The target is a FeoA family protein from Sediminispirochaeta, a member of a family associated with bacterial ferrous iron uptake. The site spans a helix with exposed hydrophobic residues and the neighbouring strands and loops, where several arginines lie.

Target sequence: MGQLKEFRAGDNGTVIGFAPGSAQWKSRLLAMGMTVGTAFQVERVAPLGDPVEIMVRGSRITLRKGEAEALLVERRVS

The binder is a nanobody, numbered sequentially along its chain rather than by an antibody scheme.

Starting sequence: QVQLVESGGGLVQAGDSLRLSCAASGLTSSIHNMGWFRQAPGREREFVASINWNGATVYGTDSVKGRFAISRDNAKNTMYLQMNSLKPEDTAVYYCAALVRTGYGDYDLYWGQGTQVTVSS

Here is the predicted structure of the unmutated complex.
């Protein structure tokens, strides 16, 4: 279990849940297609760690700090 | 101002179908993602389905997947939810949501007012 801020470009992960008290962010992430079980790969992390670009289902998604902090993730060993 | 208008809700019997529509207007930029959420009395709002600008779809639960189909018409800025084989458990207010791009990595999330779907046994 981990947080997206610990990931670097090329790292693979899976969405395992959403942070408590993040209902507004959860709706945004779900609308972006970030459901529990979703596999992703980090493509780019900006120098200050925000934004983070990830690849999901062949589409690039850009996550800002609030969105990234709302995701609970685990590393996926490829 | 961005507005989302749902239509197509109603009272039906178990086993029936309904098609929900969500028309977006007042857009200043393109819609990145659209989705449907639902909320039954006394329950938390539940994610039903979403669709991105390329047409890729995501469904919230296995019970929805296979019975519901989300689609969108980008030329009309309209999204649809085809609901087949409806069950009493599907009774809820269905909300349209849209993510409209406002900058690099920035999106505003808009909500419709909701449309009631009631499925009687």

At the outset, its framework residues F37, F47 and W111 lie against the target around the helix, with all three CDRs adding contacts. Every structure and outcome here is computed, and none has been tested experimentally.

## Round 1: CDR3

Following Y107F, the nanobody is predicted to bind far less tightly. Y107 rests on target M32 and hydrogen-bonds through its backbone to target R28; the variant cannot be placed reliably. Phenylalanine could make both contacts, so they don't explain the loss, though the missing hydroxyl is the natural suspect.

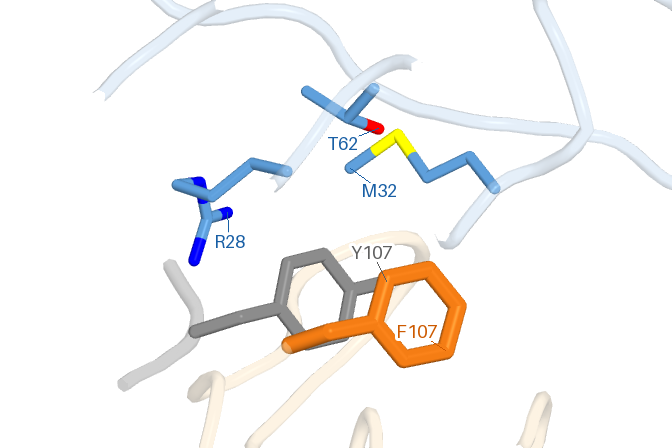
Y107F beside target R28, M32 and T62, with the old side chain gray, the new one orange and target residues blue. Each close-up shows one of several predicted models, with close polar atoms joined by dashes; only those that persist from model to model count as bonds in the text.

## Round 2: CDR3

The L109Y variant is expected to lose much of its affinity. Leucine sits against target S27 and R28, whereas tyrosine yields no dependable binding mode. The ring may be too bulky for this spot on the helix.

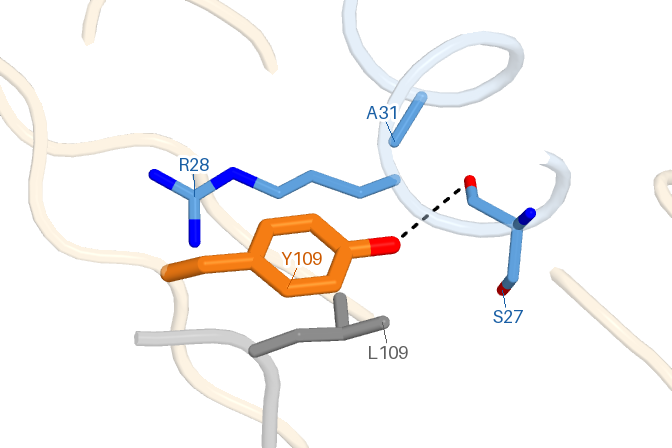
L109Y beside target S27, R28 and A31.

## Round 3: CDR3

In the modelled complex, D106Y binds far more favorably than the starting design. The salt bridge to target R64 gives way to a ring lying against that arginine. Elsewhere, binder H32 and W53 take over from N52 in hydrogen-bonding to target S59, and binder N33 gains a bond to the target M32 backbone. The benefit may owe as much to this resettling as to the ring. This becomes the current lead.

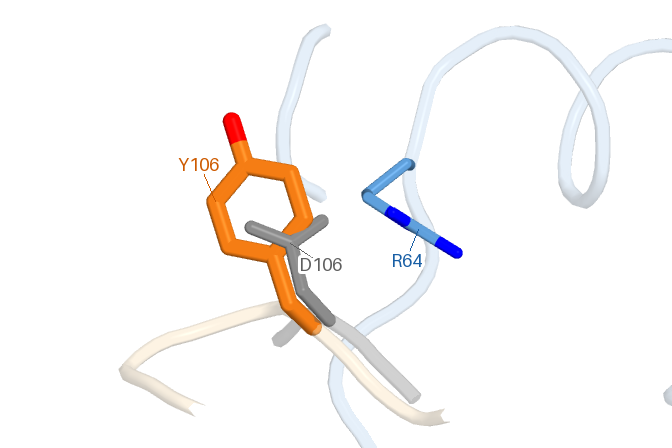
D106Y beside target R64.

## Round 4: CDR2

The predicted affinity of N54Q/V58E comes out behind the current lead. E58 gains a salt bridge to target R57 and a hydrogen bond to target T35. But the longer Q54 gives up asparagine's bonds to the backbone of target R57 and G58, and binder S50 leaves target A31. The exposed charge pair apparently fails to repay those losses.

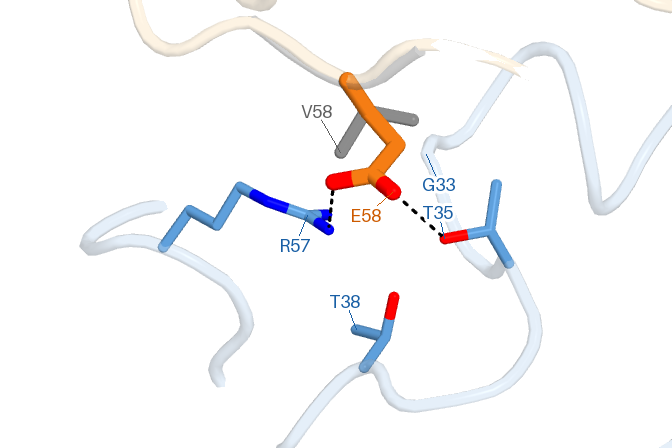
V58E beside target G33, T35, T38 and R57.

## Round 5: CDR3

With T102R/G103S, the nanobody is predicted to bind more tightly. Neither position holds a steady contact before or after, so the interface offers no explanation; replacing glycine might stiffen the loop. Both replacements join the current lead.

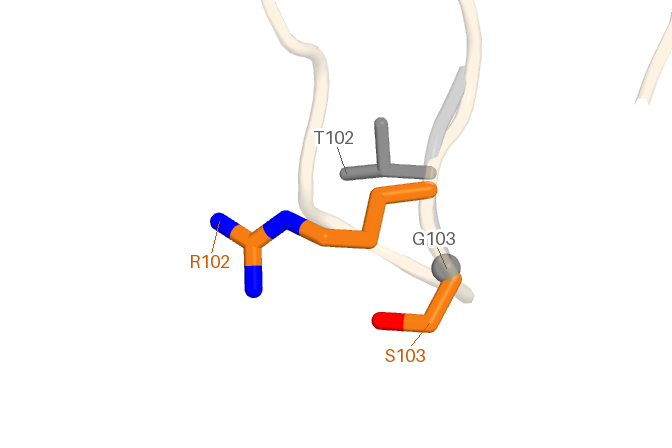
T102R/G103S, with no target residue close enough to draw.

## Round 6: CDR2 and CDR3

The S50Q/N52V/G105E/Y106F variant is expected to lose a great deal of affinity. Q50 reaches the backbone of target L30 and G33, and E105 pairs with target R64. However, V52 cannot keep asparagine's bond to the target R57 backbone, and F106 only grazes R64, which tyrosine had come to hydrogen-bond. Binder H32 also lets go of the target R60 backbone. The lost contacts seem to outweigh the new ones.

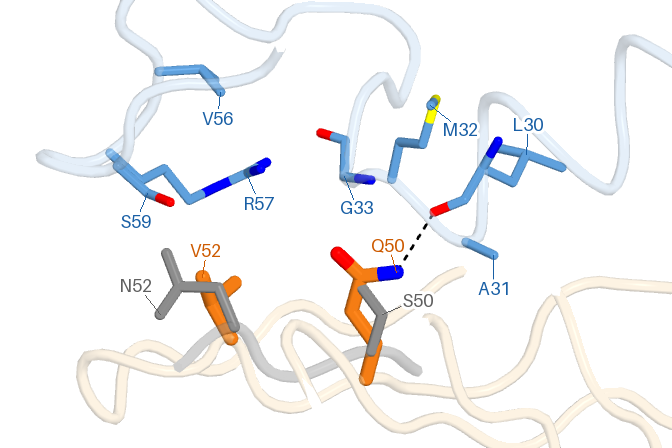
S50Q/N52V beside target L30, A31, G33, R57 and S59.

## Round 7: CDR1

Modelled with the target, N33V binds much less favorably than the current lead. Asparagine hydrogen-bonds to the backbone of target A31 and M32 at the helix end; valine has no polar group and merely brushes A31. Binder H32 and N52 lose their bonds too, suggesting that N33 holds a wider network in register.

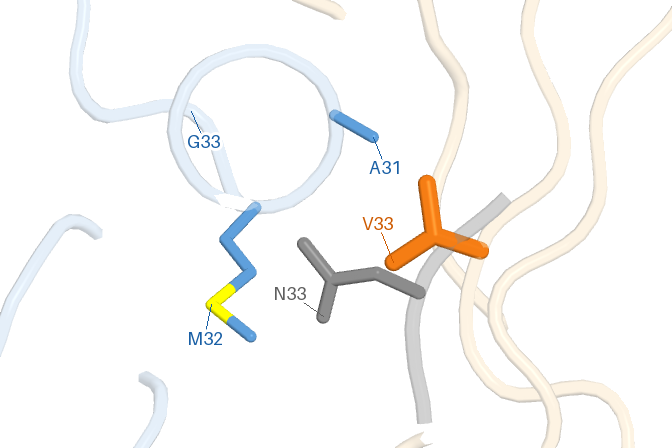
N33V beside target A31, M32 and G33.

## Round 8: CDR1 and CDR3

For N33L/G105L/Y107F/D108T, computed affinity falls far behind. No reliable complex emerges. G105 and D108 had only marginal contacts, so the likelier causes are the lost N33 amide and the lost Y107 hydroxyl, which in the current lead bonds to the target T62 backbone. Each removal was costly alone.

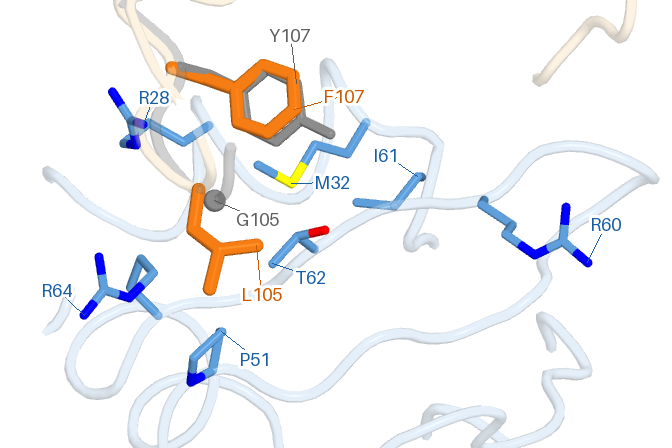
Y107F/G105L laid onto the earlier design's pose, near target R28, M32, P51, T62 and R64.

## Round 9: CDR2 and CDR3

Following V58T/L99F/Y106F/D108E, predicted binding is much weaker. F99 reaches target I61 as well as M32, but T58 keeps only target T35, leaving G33 and R57. F106 disengages from target R64, and E108 loses aspartate's faint contact with target R28. Extra hydrophobic bulk at 99 does not appear to offset the thinner contact elsewhere.

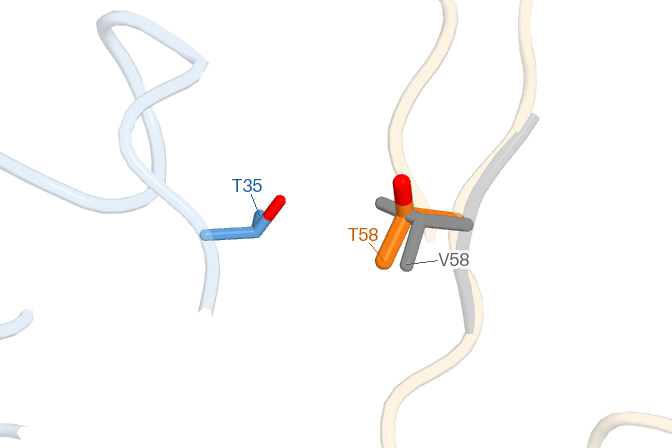
V58T beside target T35, with the old binder laid onto the new pose.

## Round 10: CDR2 and CDR3

The S50P/Y104L/Y107G/L109V variant is predicted to suffer a large loss of affinity. Its placement on the target is uncertain. It removes Y104's hydrogen bond to target R44 and the ring covering target M32 and T62, shortens the side chain against target R28, and puts proline into a strand facing target A31. Any of these could be responsible.

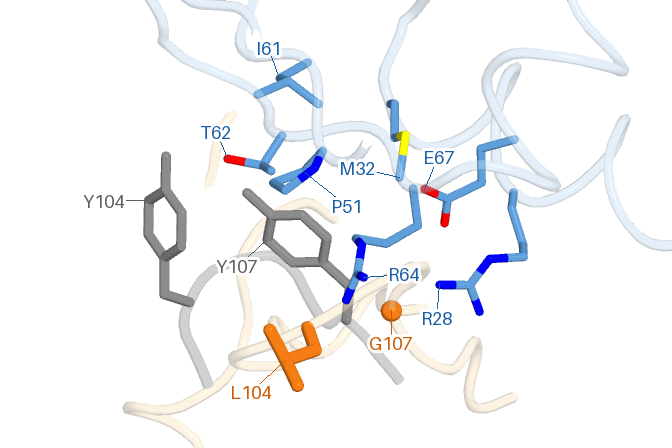
Y107G/Y104L laid onto the earlier design's pose, near target R28, M32, P51 and T62.

## Round 11: CDR2 and CDR3

In the computed complex, A56Y/Y107H binds far less favorably. Y56 adds a hydrogen bond to target R57, and binder Y106 finds target D50, P51 and T62. Yet the shorter H107 keeps only its backbone bond to target R28, abandoning M32 and T62, while binder H32 and N33 lose hydrogen bonds. Peripheral gains seem a poor exchange for central contacts.

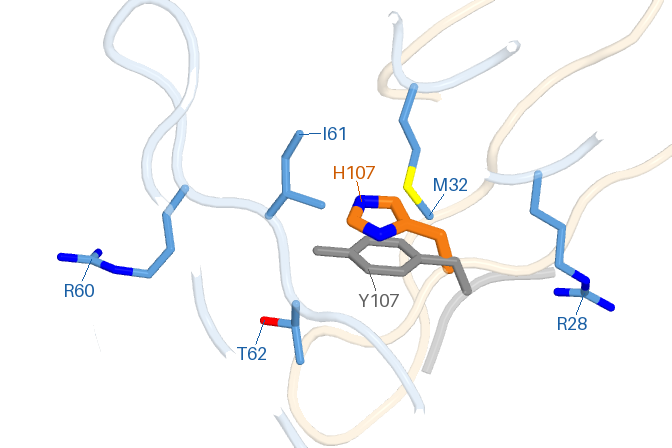
Y107H beside target R28, M32 and T62.

## Round 12: CDR2 and CDR3

Set against the current lead, T57V/Y104I/Y106W/Y107Q comes out far behind in predicted affinity. Binder position 57 had little contact to lose, but I104 drops the bond to target R44, and W106 lies on target R64 without hydrogen-bonding. Q107 makes backbone bonds with target R28 and R64 while leaving M32 and T62. Binder H32 and N52 again lose their bonds, hinting that disturbances in CDR3 travel across the interface.

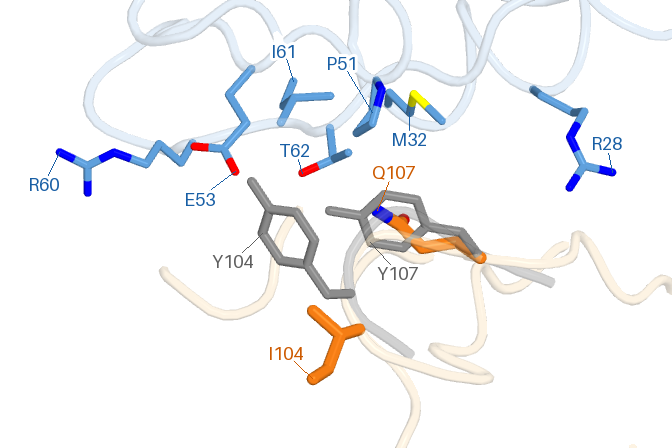
Y107Q/Y104I beside target R28, M32, P51, E53 and T62.

## Round 13: CDR2 and CDR3

With S50H/N52A/L99R/G105Y, the nanobody is expected to bind far less tightly. No trustworthy arrangement is found. Arginine would bring charge against hydrophobic target M32, A52 cannot keep the bond to the target R57 backbone, and rings replace small residues near target A31 and T62. These possible causes cannot be separated.

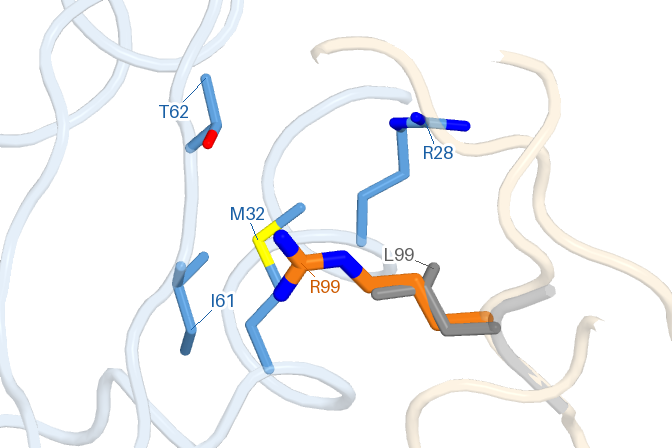
L99R laid onto the earlier design's pose, near target R28, M32, I61 and T62.

## Round 14: CDR2 and CDR3

The W53R/L99V/G105A/Y106D variant is predicted to gain affinity. V99 touches target R28 and A31 as well as M32, while A105 nestles against target P51, T62 and R64, where glycine made hardly any contact. D106 restores the salt bridge to R64, and binder position 53 has no steady contact either way. Binder Y104 trades its bond to target R44 for contact with P51, E53 and T62. Small side chains may let CDR3 settle closer, though no one replacement can be credited. All four pass into the current lead, undoing D106Y.

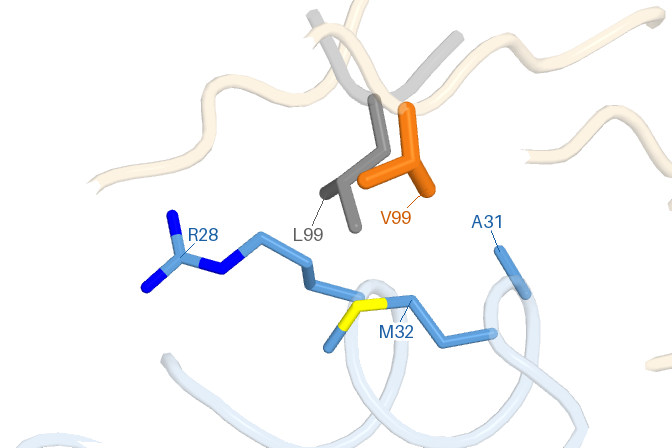
L99V beside target R28, A31 and M32.

## Round 15: CDR3

In the model, Y107K binds about as favorably as the current lead. Lysine's long chain covers target R28 and M32, while its amine bonds to the target T62 backbone and pairs with target E67. Binder N52 and N54 lose hydrogen bonds, perhaps cancelling that gain. Reach and a donor at the tip seem to matter more here than aromaticity. Tyrosine stays.

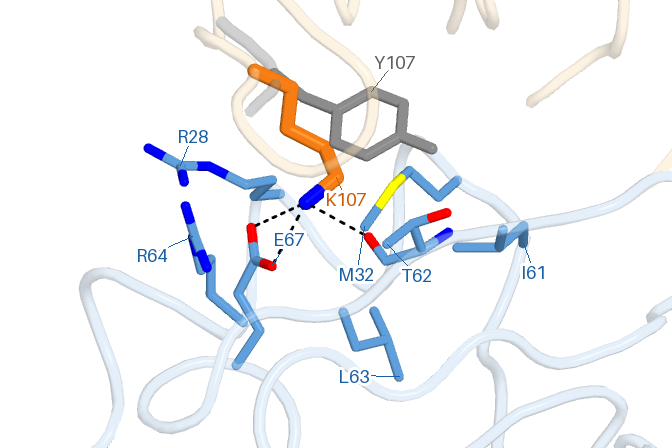
Y107K beside target R28, M32, T62 and E67.

## Round 16: CDR3

The computed affinity of V99W/Y104H/D108Y/L109E falls behind by a large margin. The model cannot seat this variant convincingly. Tryptophan may crowd valine's niche on the helix, histidine offers less surface to target P51, E53 and T62, and glutamate replaces a hydrophobic contact with target S27 and R28. D108 had little contact to forfeit.

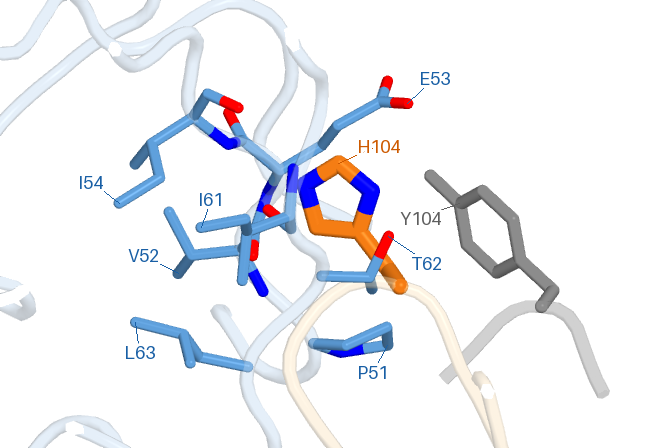
Y104H laid onto the earlier design's pose, near target P51, E53 and T62.

## Round 17: CDR1, CDR2 and CDR3

Following H32L/N52Y/A56W/Y104V, the nanobody is predicted to bind much less tightly. Its position on the target is unresolved. The replacements remove the side chains that hydrogen-bond to target S59 and the R57 and R60 backbone, add bulk beside R57, and take the ring away from target P51. The damage is plausibly shared.

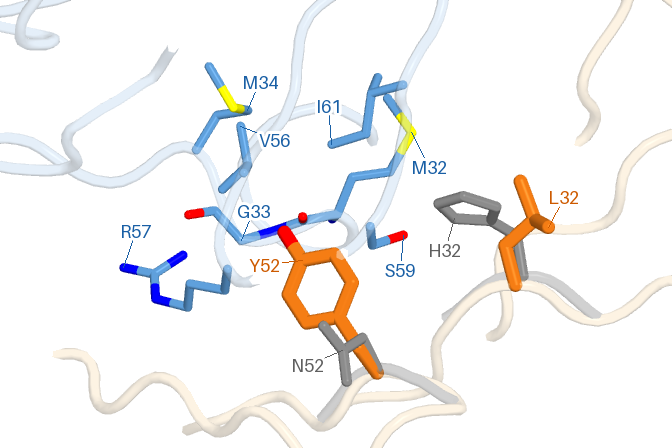
N52Y/H32L laid onto the earlier design's pose, near target M32, G33, R57 and S59.

## What the predictions favor

The best design comes from round 14 and carries W53R/L99V/T102R/G103S/G105A. Its interface is modelled with confidence, and its predicted binding is far better than the start's.

Final sequence: QVQLVESGGGLVQAGDSLRLSCAASGLTSSIHNMGWFRQAPGREREFVASINRNGATVYGTDSVKGRFAISRDNAKNTMYLQMNSLKPEDTAVYYCAAVVRRSYADYDLYWGQGTQVTVSS

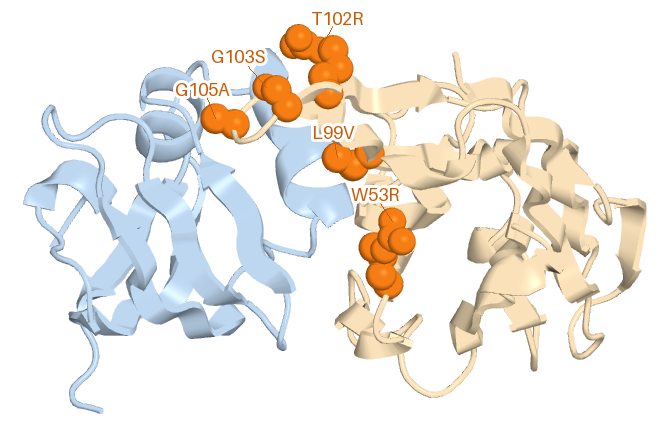
The whole final complex, with the target pale blue, the binder pale orange and side chains that differ from the start as orange spheres.

The predictions favor close hydrophobic cover of the target helix from S27 to M32, supplied by binder F37, F47, V99, L109 and W111. Around it, they favor compact polar side chains that bond to the target backbone: binder N33 above all, with H32, N52 and N54 along target R57 to R60.

Binder position 107 appears to need a long side chain that crosses target M32 and donates a hydrogen bond to the T62 backbone, as tyrosine and lysine do. Binder Y104 and a small A105 suit target P51 and T62, and either aspartate or tyrosine at 106 can engage target R64, depending on the surrounding loop.

The predictions argue against hydrophobic replacements for the backbone-bonding residues, phenylalanine at 107, tyrosine at 109, and probably bulk or charge at 99, though that last evidence comes only from combined replacements. New salt bridges to the target's arginines are not, in these predictions, enough to make up for disturbing the contacts around them.